Notebook on a minibinder against a bacterial HNH endonuclease

The target was an HNH endonuclease from Bacteria, and the binder was a minibinder of 72 residues. Every structure and every binding effect described here came out of a model, not a measurement, so experiments could well disagree.

Target sequence: MDSIIENEINKDPSLTNTEREQLIKSRVGQGKFRESLIKYWKKCSITGCGKVDTLRASHIKPWKDSNHNERLDVFNGLLLTPNLDVLFDKGLISFDKFGGIIVSKDLTKVDLNALGISKSIKIDLAPEHEKYMSWHRENIYCSG

Starting binder, the first template: QQLSPEERLLDAMIRAAIEVRRMIRRAELEGNPNADLIYDFFRQMFEFVVSGDLHARDRVFELEELARRLFQ

Folding the sequences together gives this model.
């Protein structure tokens, strides 16, 4: 059964057939990645919050820099609260190969307290995460 | 039944791009001199949407607003 948006895409006469196909592919692929991350993490990767409808499926190596296989790889993703997703995407936080949080100097102690971020945070990374997390550390993270 | 935050956002971005695509058709029918520029905005929006780049959301919605102003 198609989603509401898929029906909207399919019915709109303003779109070309190629545009329609590309939109549907993007929408379906995003849903599959999210499903796999929920099955893997079950909760926020950092805070442990289990209200998954409030969590974002966040690529570690950004979608735009990933090939097709990397975009769907469950090990290329974290399940994050919105605030943590933005911090991670902007390179204000990252993780070492043991899952210890790395925090940019651009985040003050007041910012960290307000965001509920402890420098002692350690997340449960599998070895398969490291190729993506090392890319994030080298290309996205900005120490300040 | 309930949409994820990512699904809601991507759907909103898709709808924004479709709305601009509809503006292009109307602009062409009405002879609006801005039709080509509105199409350029659509092309930029479309690239973000089909790539699934949810972090481009602000730019996508900004381009929709710019297109709407040019259409009027």
């Amino acid at each position: 059964m198609d989603s509401i948006i898929e029906n909207e895409i399919n019915k709109d006469p303003s779109l070309t057939n190629t545009e329609r196909e590309q939109l549907i592919k993007s929408r379906v692929g995003q849903g599959k990645f999210r499903e796999s991350l929920i099955k893997y993490w079950k909760k926020c990767s950092i805070t442990g919050c289990g209200k998954v409808d409030t969590l974002r499926a966040s690529h570690i190596k950004p979608w735009k820099d990933s090939n097709h296989n990397e975009r769907l790889d469950v090990f290329n993703g974290l399940l994050l609260t919105p605030n943590l997703d933005v911090l991670f995407d902007k390179g204000l936080i990252s993780f070492d190969k043991f899952g210890g949080i790395i925090v940019s100097k651009d985040l003050t102690k007041v910012d960290l307290n307000a965001l509920g971020i402890s420098k002692s945070i350690k997340i449960d990374l599998a070895p398969e995460h490291e190729k993506y997390m090392s890319w994030h550390r080298e290309n996205i993270y900005c120490s300040g | 039944q309930q949409l994820s935050p990512e699904e809601r956002l991507l759907d909103a971005m898709i709808r924004a791009a479709i709305e601009v695509r509809r503006m292009i058709r109307r602009a062409e029918l009405e002879g609006n001199p801005n039709a080509d520029l509105i199409y350029d905005f659509f092309r930029q929006m479309f690239e973000f949407v089909v790539s699934g780049d949810l972090h481009a959301r602000d730019r996508v919605f900004e381009l929709e607003e710019l297109a709407r102003r040019l259409f009027q």

The first mutant carried S to N at position 51, near the end of the binder's helix 2. In the template, S51 packed against the target's W63. The mutation was computed to be strongly unfavorable, and the template was kept. The model did not settle N51 into a reliable position, so its new contacts cannot be read. Asparagine is larger than serine, and one possible reason is that the small side chain suited the space beside W63 better.

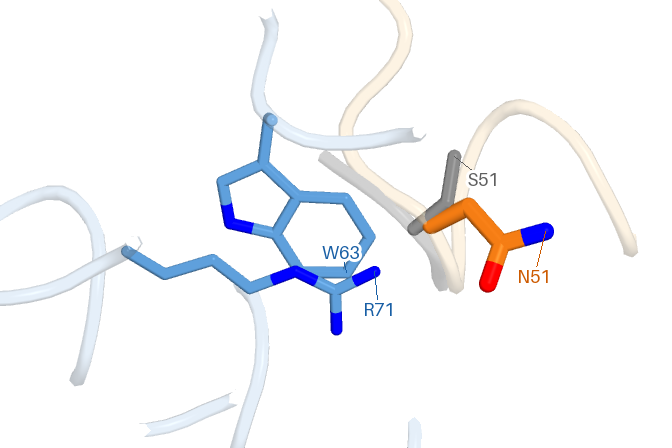
Close-up of S51N, with the old side chain in gray, the new one in orange and the target's W63 and R71 in blue. In every panel, a dashed line is a polar contact in that particular model; the text counts only contacts that most of the models share.

The next mutant combined two mutations in the binder's helix 1: E to L at position 6 and I to P at position 18. E6 formed a salt bridge with the target's R34, packed on R56, and its side chain hydrogen-bonded to the backbone of A57. I18 packed on the target's I9, D12 and L15. Together the two mutations were predicted to weaken binding by a wide margin, and neither was carried forward. Neither new residue was placed with confidence. Leucine has no charge to offer R34, which may have contributed, but the pair does not show how much each mutation cost.

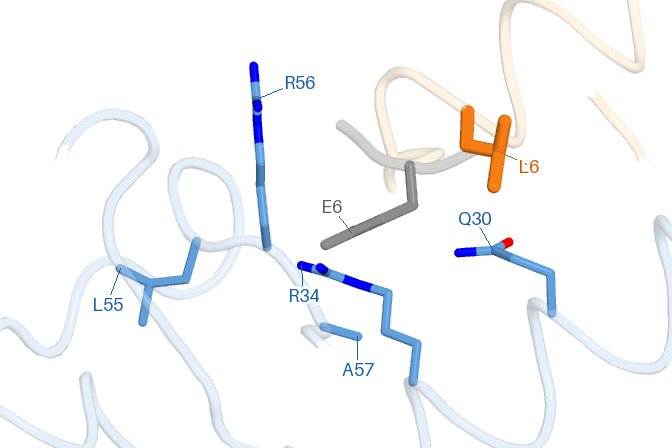
Close-up of E6L, with the variant laid onto the earlier design's pose and the target's Q30, R34, L55, R56 and A57 drawn.

A to E at position 12 came next, also in helix 1. A12 had no steady contact with the target. Predicted affinity stayed about the same, and the template was left as it was. E12 made no steady contact either, while the binder's R25 picked up a hydrogen bond from its side chain to the backbone of the target's S14. The likely reading is that position 12 lies far enough from the target for a new charge there to matter little.

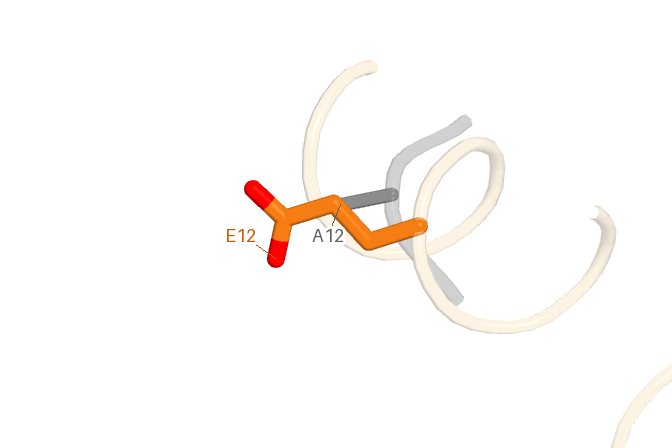
Close-up of A12E, where no target residue is close enough to be drawn.

Another double mutant followed, with E to Y at position 6 and R to Q at position 21, both in helix 1. E6 had the contacts already described with R34, R56 and A57. R21 formed a salt bridge with the target's E19, packed on S14, L15 and E19, and reached the backbone of S14 with a side-chain hydrogen bond. The modelled interface deteriorated, and both mutations were dropped. The positions of Y6 and Q21 were uncertain. Each swap removed a charge that had been paired with an opposite charge on the target, which probably hurt, though the two effects cannot be separated.

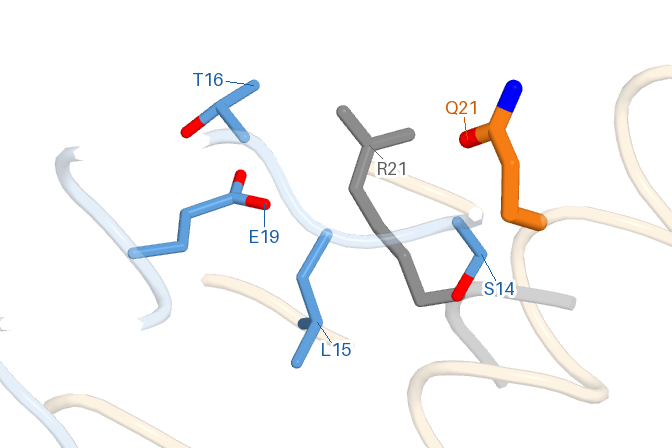
Close-up of R21Q, with the variant laid onto the earlier design's pose and the target's S14, L15, T16 and E19 drawn.

The mutation I to W at position 14 changed a residue in the middle of helix 1. I14 packed on the target's I5, I9, L23 and R27. Predicted affinity decreased greatly, so the template kept its isoleucine. No dependable placement emerged for W14. Tryptophan is much bulkier than isoleucine, and it may simply have been too large for the space among those four residues.

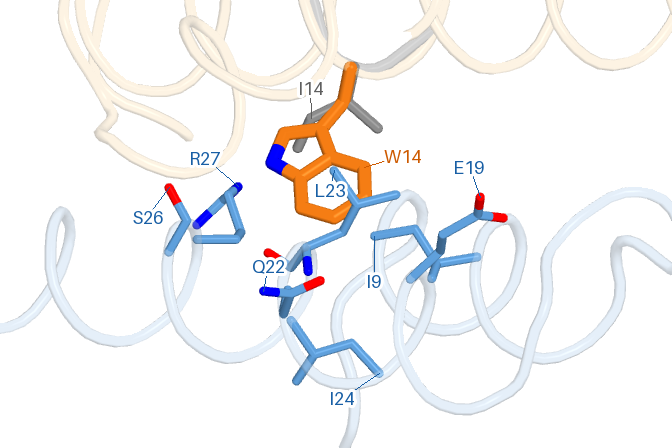
Close-up of I14W, with the variant laid onto the earlier design's pose and the target's I9, E19, Q22, L23, I24, S26 and R27 drawn.

In the next mutant, D became N at position 11 of helix 1. D11 packed on the target's I5 and R27 and formed a salt bridge with R27. The mutation was computed to be neutral, and the template did not change. N11 still packed on I5 and made a hydrogen bond to R27 in place of the salt bridge. Asparagine is about the size of aspartate and still polar, which may be why losing the charge made so little difference.

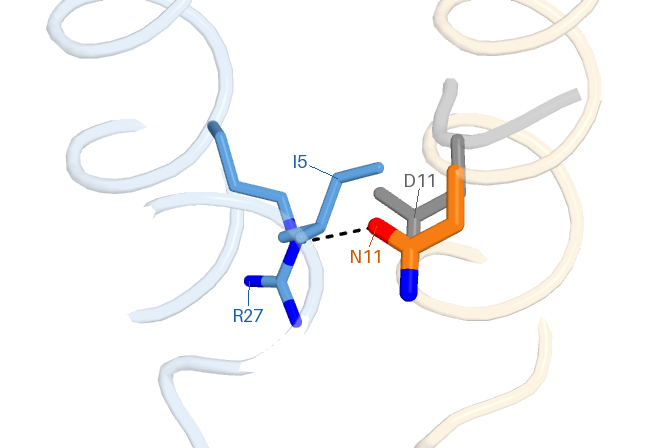
Close-up of D11N beside the target's I5 and R27.

Position 14 was then changed from I to L. The template's I14 still packed on the target's I5, I9, L23 and R27. This mutation too was predicted to weaken binding severely, and it was not kept. L14 had no trustworthy position in the model. Leucine is as greasy as isoleucine and has the same number of atoms, so neither bulk nor polarity accounts for the loss. The shape of the side chain may matter here, but the contacts do not show how.

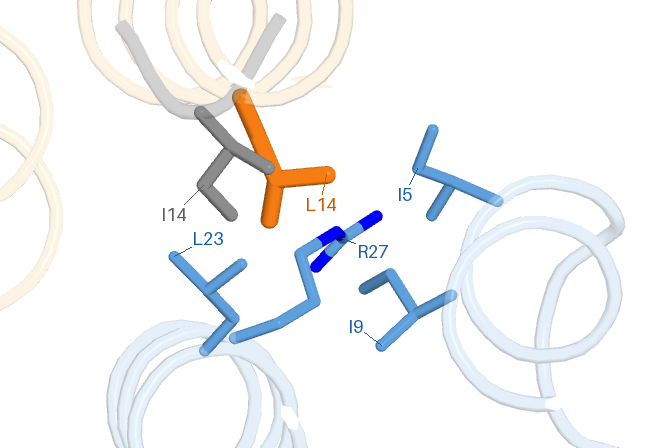
Close-up of I14L beside the target's I5, I9, L23 and R27.

R to Y at position 22 altered a residue further along helix 1. R22 formed a salt bridge with the target's D12. The modelled interface deteriorated sharply, and the arginine stayed in the template. Y22 could not be placed reliably. Tyrosine is neutral at ordinary pH and cannot replace the positive charge that faced D12, which is a plausible cause of the loss.

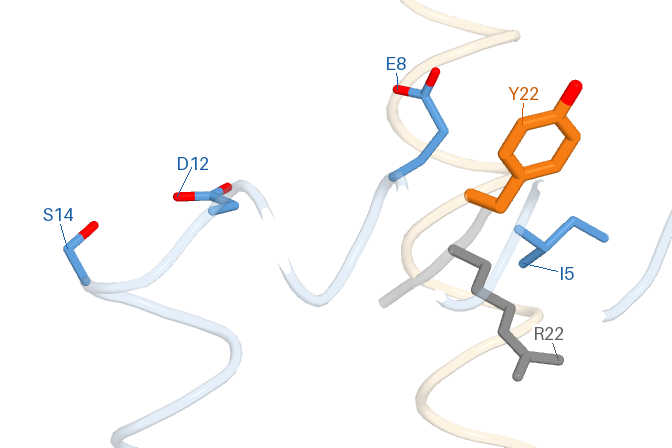
Close-up of R22Y beside the target's I5, E8, D12 and S14.

The next mutation was I to L at position 18, in helix 1. I18 packed on the target's I9, D12 and L15. It was computed to be favorable, and L18 was carried forward into a new template. The contacts do not explain the gain: L18 packed only on L15, and the binder's I14 lost its contact with the target's L23. What can be said is that a greasy side chain was retained at this position.

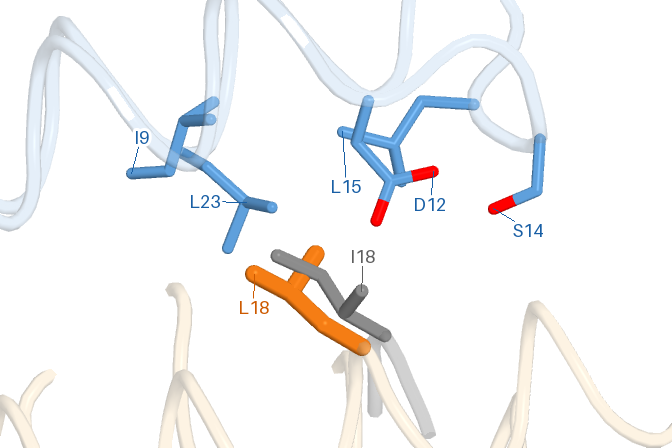
Close-up of I18L beside the target's I9, D12, S14, L15 and L23.

H to R at position 55 was made at the start of the binder's helix 3. H55 hydrogen-bonded to the target's D85 and D89 and packed on D85, V86 and D89. The mutation was predicted to weaken binding, and the template kept its histidine. R55 formed a salt bridge with D89 and packed on it, but the contacts with D85 and V86 were gone. Elsewhere, the binder's E6 gained packing on the target's Q30. One strong charge pair perhaps did not make up for the broader set of contacts that histidine had made.

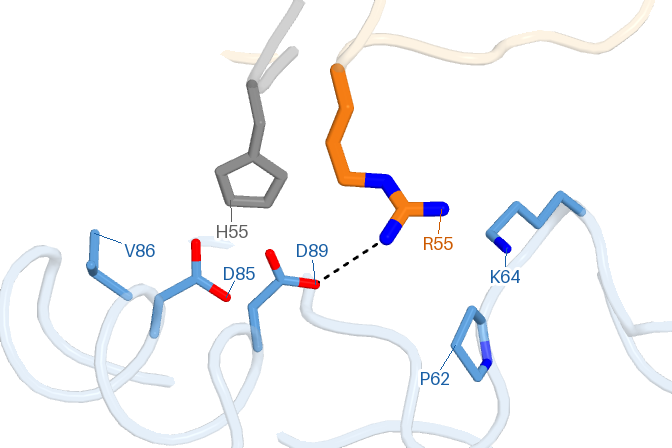
Close-up of H55R beside the target's P62, K64, D85, V86 and D89.

D to G at position 36, in helix 2, changed a residue with no steady contact with the target. Predicted affinity increased, and G36 joined L18 in the template. G36 touched nothing on the target either, but the binder's pose shifted. Its P5 now packed on the target's R56, and E6 packed on and hydrogen-bonded to H59. In exchange, E6 gave up its salt bridge with R34 and its hydrogen bond to the backbone of A57, and R21 lost its hydrogen bond to the backbone of S14. The gain may come from the new pose, but the contacts do not show why this residue would bring it about.

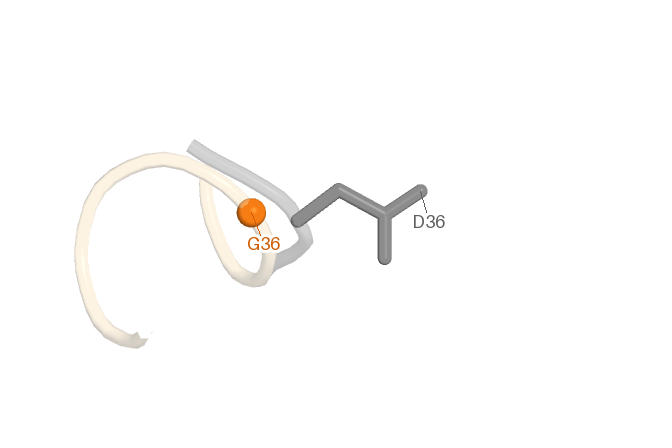
Close-up of D36G, with the old binder laid onto the new pose and no target residue close enough to be drawn.

S to D at position 51 returned to the end of helix 2. In the current template, S51 shared a backbone-to-backbone hydrogen bond with the target's H68. The modelled interface deteriorated, and serine was retained. D51 formed a salt bridge with the target's R71, but the link to H68 was no longer seen. Aspartate is larger than serine as well as charged, so the extra bulk may have cost more than the new charge pair returned.

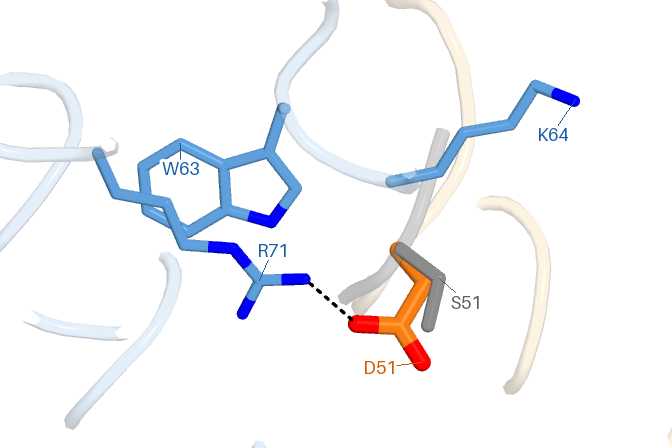
Close-up of S51D, with the old binder laid onto the new pose and the target's W63, K64 and R71 drawn.

The next mutant paired E to D at position 6, in helix 1, with F to L at position 71, near the end of helix 3. E6 packed on the target's H59 and W63, hydrogen-bonded to H59, and reached the backbone of W63 with its side chain. F71 had no steady target contact. The pair was computed to be strongly unfavorable, and neither mutation was kept. The pose shifted: D6 now formed a salt bridge with R34, packed on R56 and hydrogen-bonded to the backbone of A57, while L71 still touched nothing steadily. The binder's S4 gained packing on R34, P5 exchanged R56 for D53, and E7 packed on R27, but L9 and L10 both lost W63. Losing that greasy contact with an aromatic residue may have mattered, though the pair does not reveal which mutation was responsible.

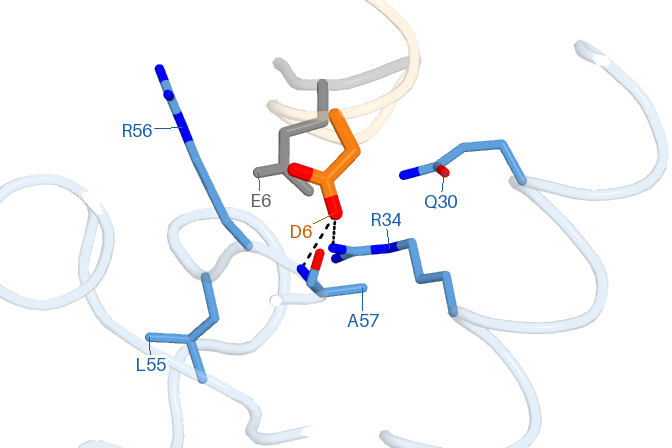
Close-up of E6D, with the old binder laid onto the new pose and the target's Q30, R34, L55, R56 and A57 drawn.

G to N at position 52 changed the loop between helices 2 and 3. G52 was only in marginal contact with the target's S66, N67, H68 and R71. Predicted affinity fell by a large amount, and the template kept its glycine. The model was unsure where N52 belonged. Glycine has no side chain, so any replacement adds bulk close to the target, and this may have disturbed the fit.

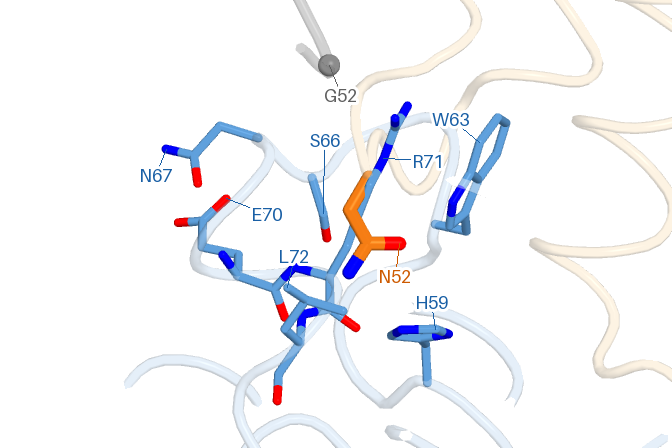
Close-up of G52N, with the variant laid onto the earlier design's pose and the target's H59, W63, S66, N67, E70, R71 and L72 drawn.

Two neighbors at the start of helix 1 were then changed together, P to I at position 5 and E to D at position 6. P5 packed on the target's R56. E6 packed on H59 and W63 and hydrogen-bonded to H59 and to the backbone of W63. The double mutant was predicted to strengthen binding, and both mutations entered the template. I5 packed on the target's V86 and D89, and its backbone hydrogen-bonded to D85. D6 kept both hydrogen bonds and the packing on W63, though it sat close to D89, which has the same charge. Around them, the binder's S4 hydrogen-bonded to the backbone of A57, L9 packed on K64, and R21 packed on L15. The greasy contact between I5 and V86 is a reasonable source of the gain, but the two mutations were not tested apart.

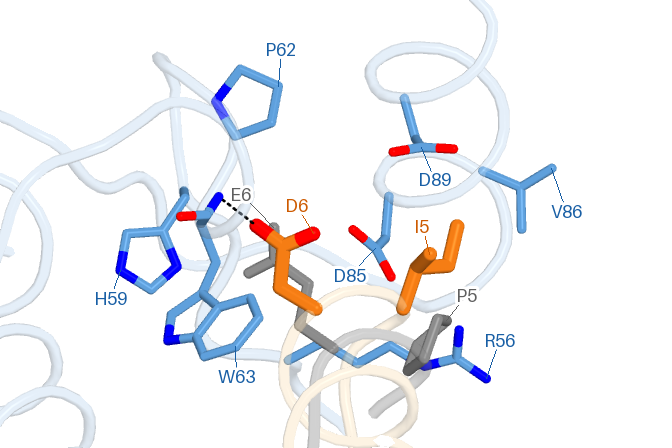
Close-up of E6D and P5I beside the target's R56, H59, P62, W63, D85, V86 and D89.

Q to H at position 2 altered the loose stretch before helix 1. Q2 was only at the fringe of the target's R34, D53, L55 and R56. The mutation left predicted affinity about level, and the template was not changed. H2 packed on R34, and its side chain hydrogen-bonded to the backbone of D53. Both residues are polar, and these added contacts seem to have been worth little in the model.

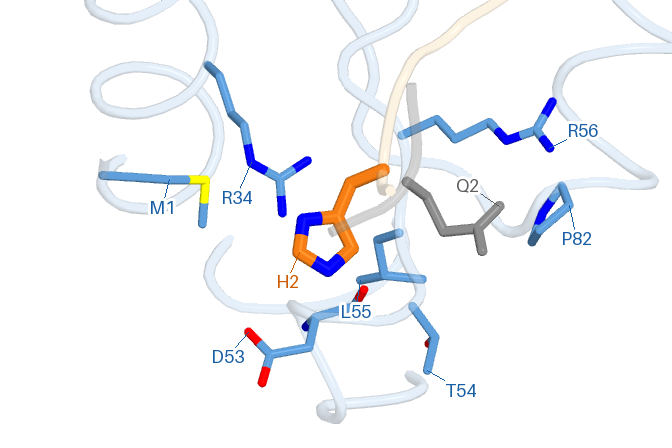
Close-up of Q2H beside the target's M1, R34, D53, T54, L55, R56 and P82.

G to N at position 52 was tried again, this time in the template carrying I5 and D6. G52 still made only marginal contact with S66, N67, H68 and R71. The mutation was again computed to be highly unfavorable, and glycine stayed. N52 hydrogen-bonded to the target's Q30 and packed on W63, but the pose had shifted. The binder's S4 exchanged the backbone of A57 for packing and a hydrogen bond with R34, while I5 lost V86 and the hydrogen bond to D85, gaining a backbone-to-backbone bond with D53. The added bulk at position 52 may again have disturbed the fit, at a cost its own new contacts did not repay.

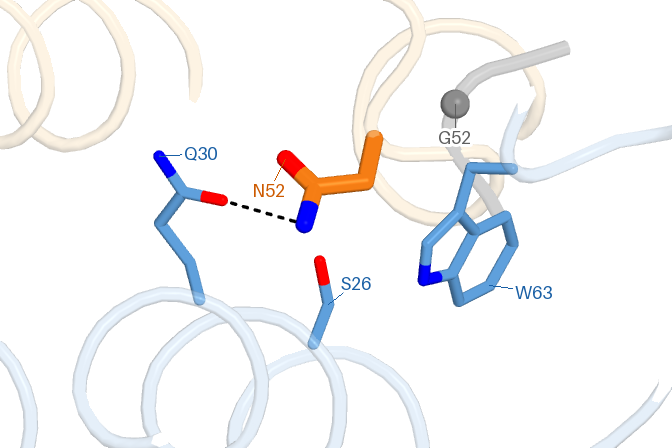
Close-up of G52N, with the old binder laid onto the new pose and the target's S26, Q30 and W63 drawn.

L to I at position 9, in helix 1, changed a residue that packed on the target's W63 and K64. The mutant was predicted to bind about as well as the template, which was kept. I9 of the binder still packed on W63 but no longer on K64, and the binder's R25 lost its packing on S14. Both side chains are greasy and similar in size, so keeping the contact with W63 may have been enough.

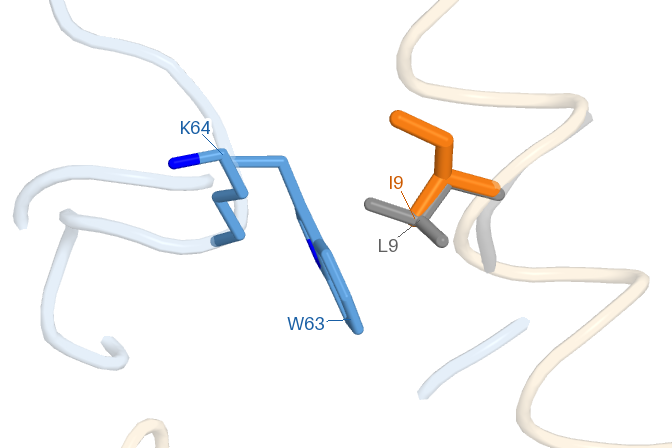
Close-up of L9I beside the target's W63 and K64.

The next mutant joined E to D at position 7, in helix 1, with S to D at position 51, in helix 2. E7 packed on and hydrogen-bonded to the target's Q30, and S51 had its backbone-to-backbone bond with H68. Together they were predicted to weaken binding drastically, and the template was left intact. D7 formed a salt bridge with R27, while D51 made only slight contact with W63. The pose shifted as well: S4 moved from the backbone of A57 to R34, and I5 lost D85 and V86 and bonded through its backbone to that of D53. Extra size and charge at position 51 may have contributed, but the share due to E7D is unknown.

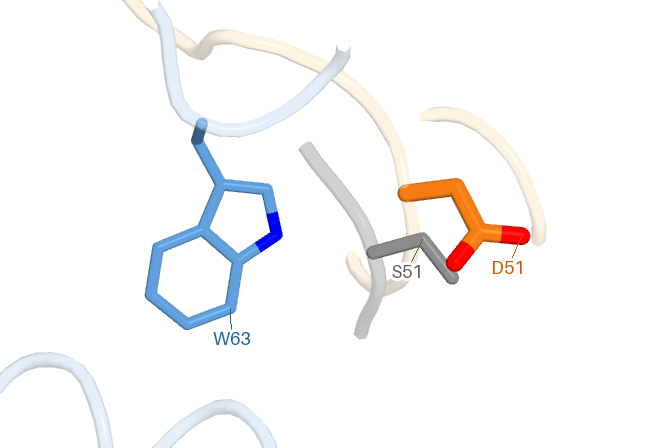
Close-up of S51D, with the old binder laid onto the new pose and the target's W63 drawn.

The best design overall was therefore the template carrying P5I, E6D, I18L and D36G, and it was predicted to bind far better than the starting binder.

Final binder: QQLSIDERLLDAMIRAALEVRRMIRRAELEGNPNAGLIYDFFRQMFEFVVSGDLHARDRVFELEELARRLFQ

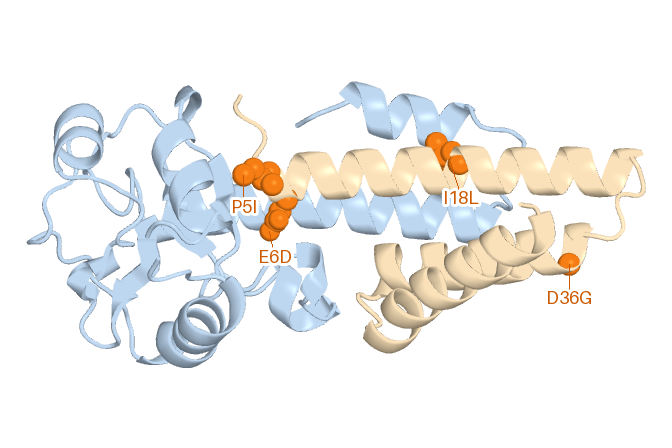
The whole final complex, with the target in pale blue, the binder in pale orange and the side chains that differ from the start as orange spheres.

Taken together, the predictions favor a binder whose helix 1 lies along the target with greasy and charged residues each facing suitable partners. Position 14 carried much of the interface: isoleucine sat against the target's I5, I9 and R27, and both tryptophan and leucine there were predicted to be much worse. Position 18 favored leucine over isoleucine. Position 9 needed a greasy side chain against W63, and either leucine or isoleucine served.

Charge was favored where the target offered its opposite. R22 faced D12, and replacing it with tyrosine was costly. R21 faced E19, though its loss was tested only alongside a change at position 6. At position 11, facing R27, a polar side chain of similar size did as well as a charged one.

At the start of helix 1, the favored pair was isoleucine at position 5, near V86, and aspartate at position 6, near H59 and W63. These were never separated, and aspartate at position 6 did badly when it came with F71L instead. Position 36 favored glycine without touching the target, a reminder that a residue away from the interface can still go with a change of pose.

The predictions advise against adding bulk where helix 2 ends. Serine at position 51 and glycine at position 52 outperformed every larger replacement tried, even when the newcomer gained a salt bridge or a hydrogen bond. A new contact was a poor guide on its own; what mattered as well was whether the rest of the interface stayed in place.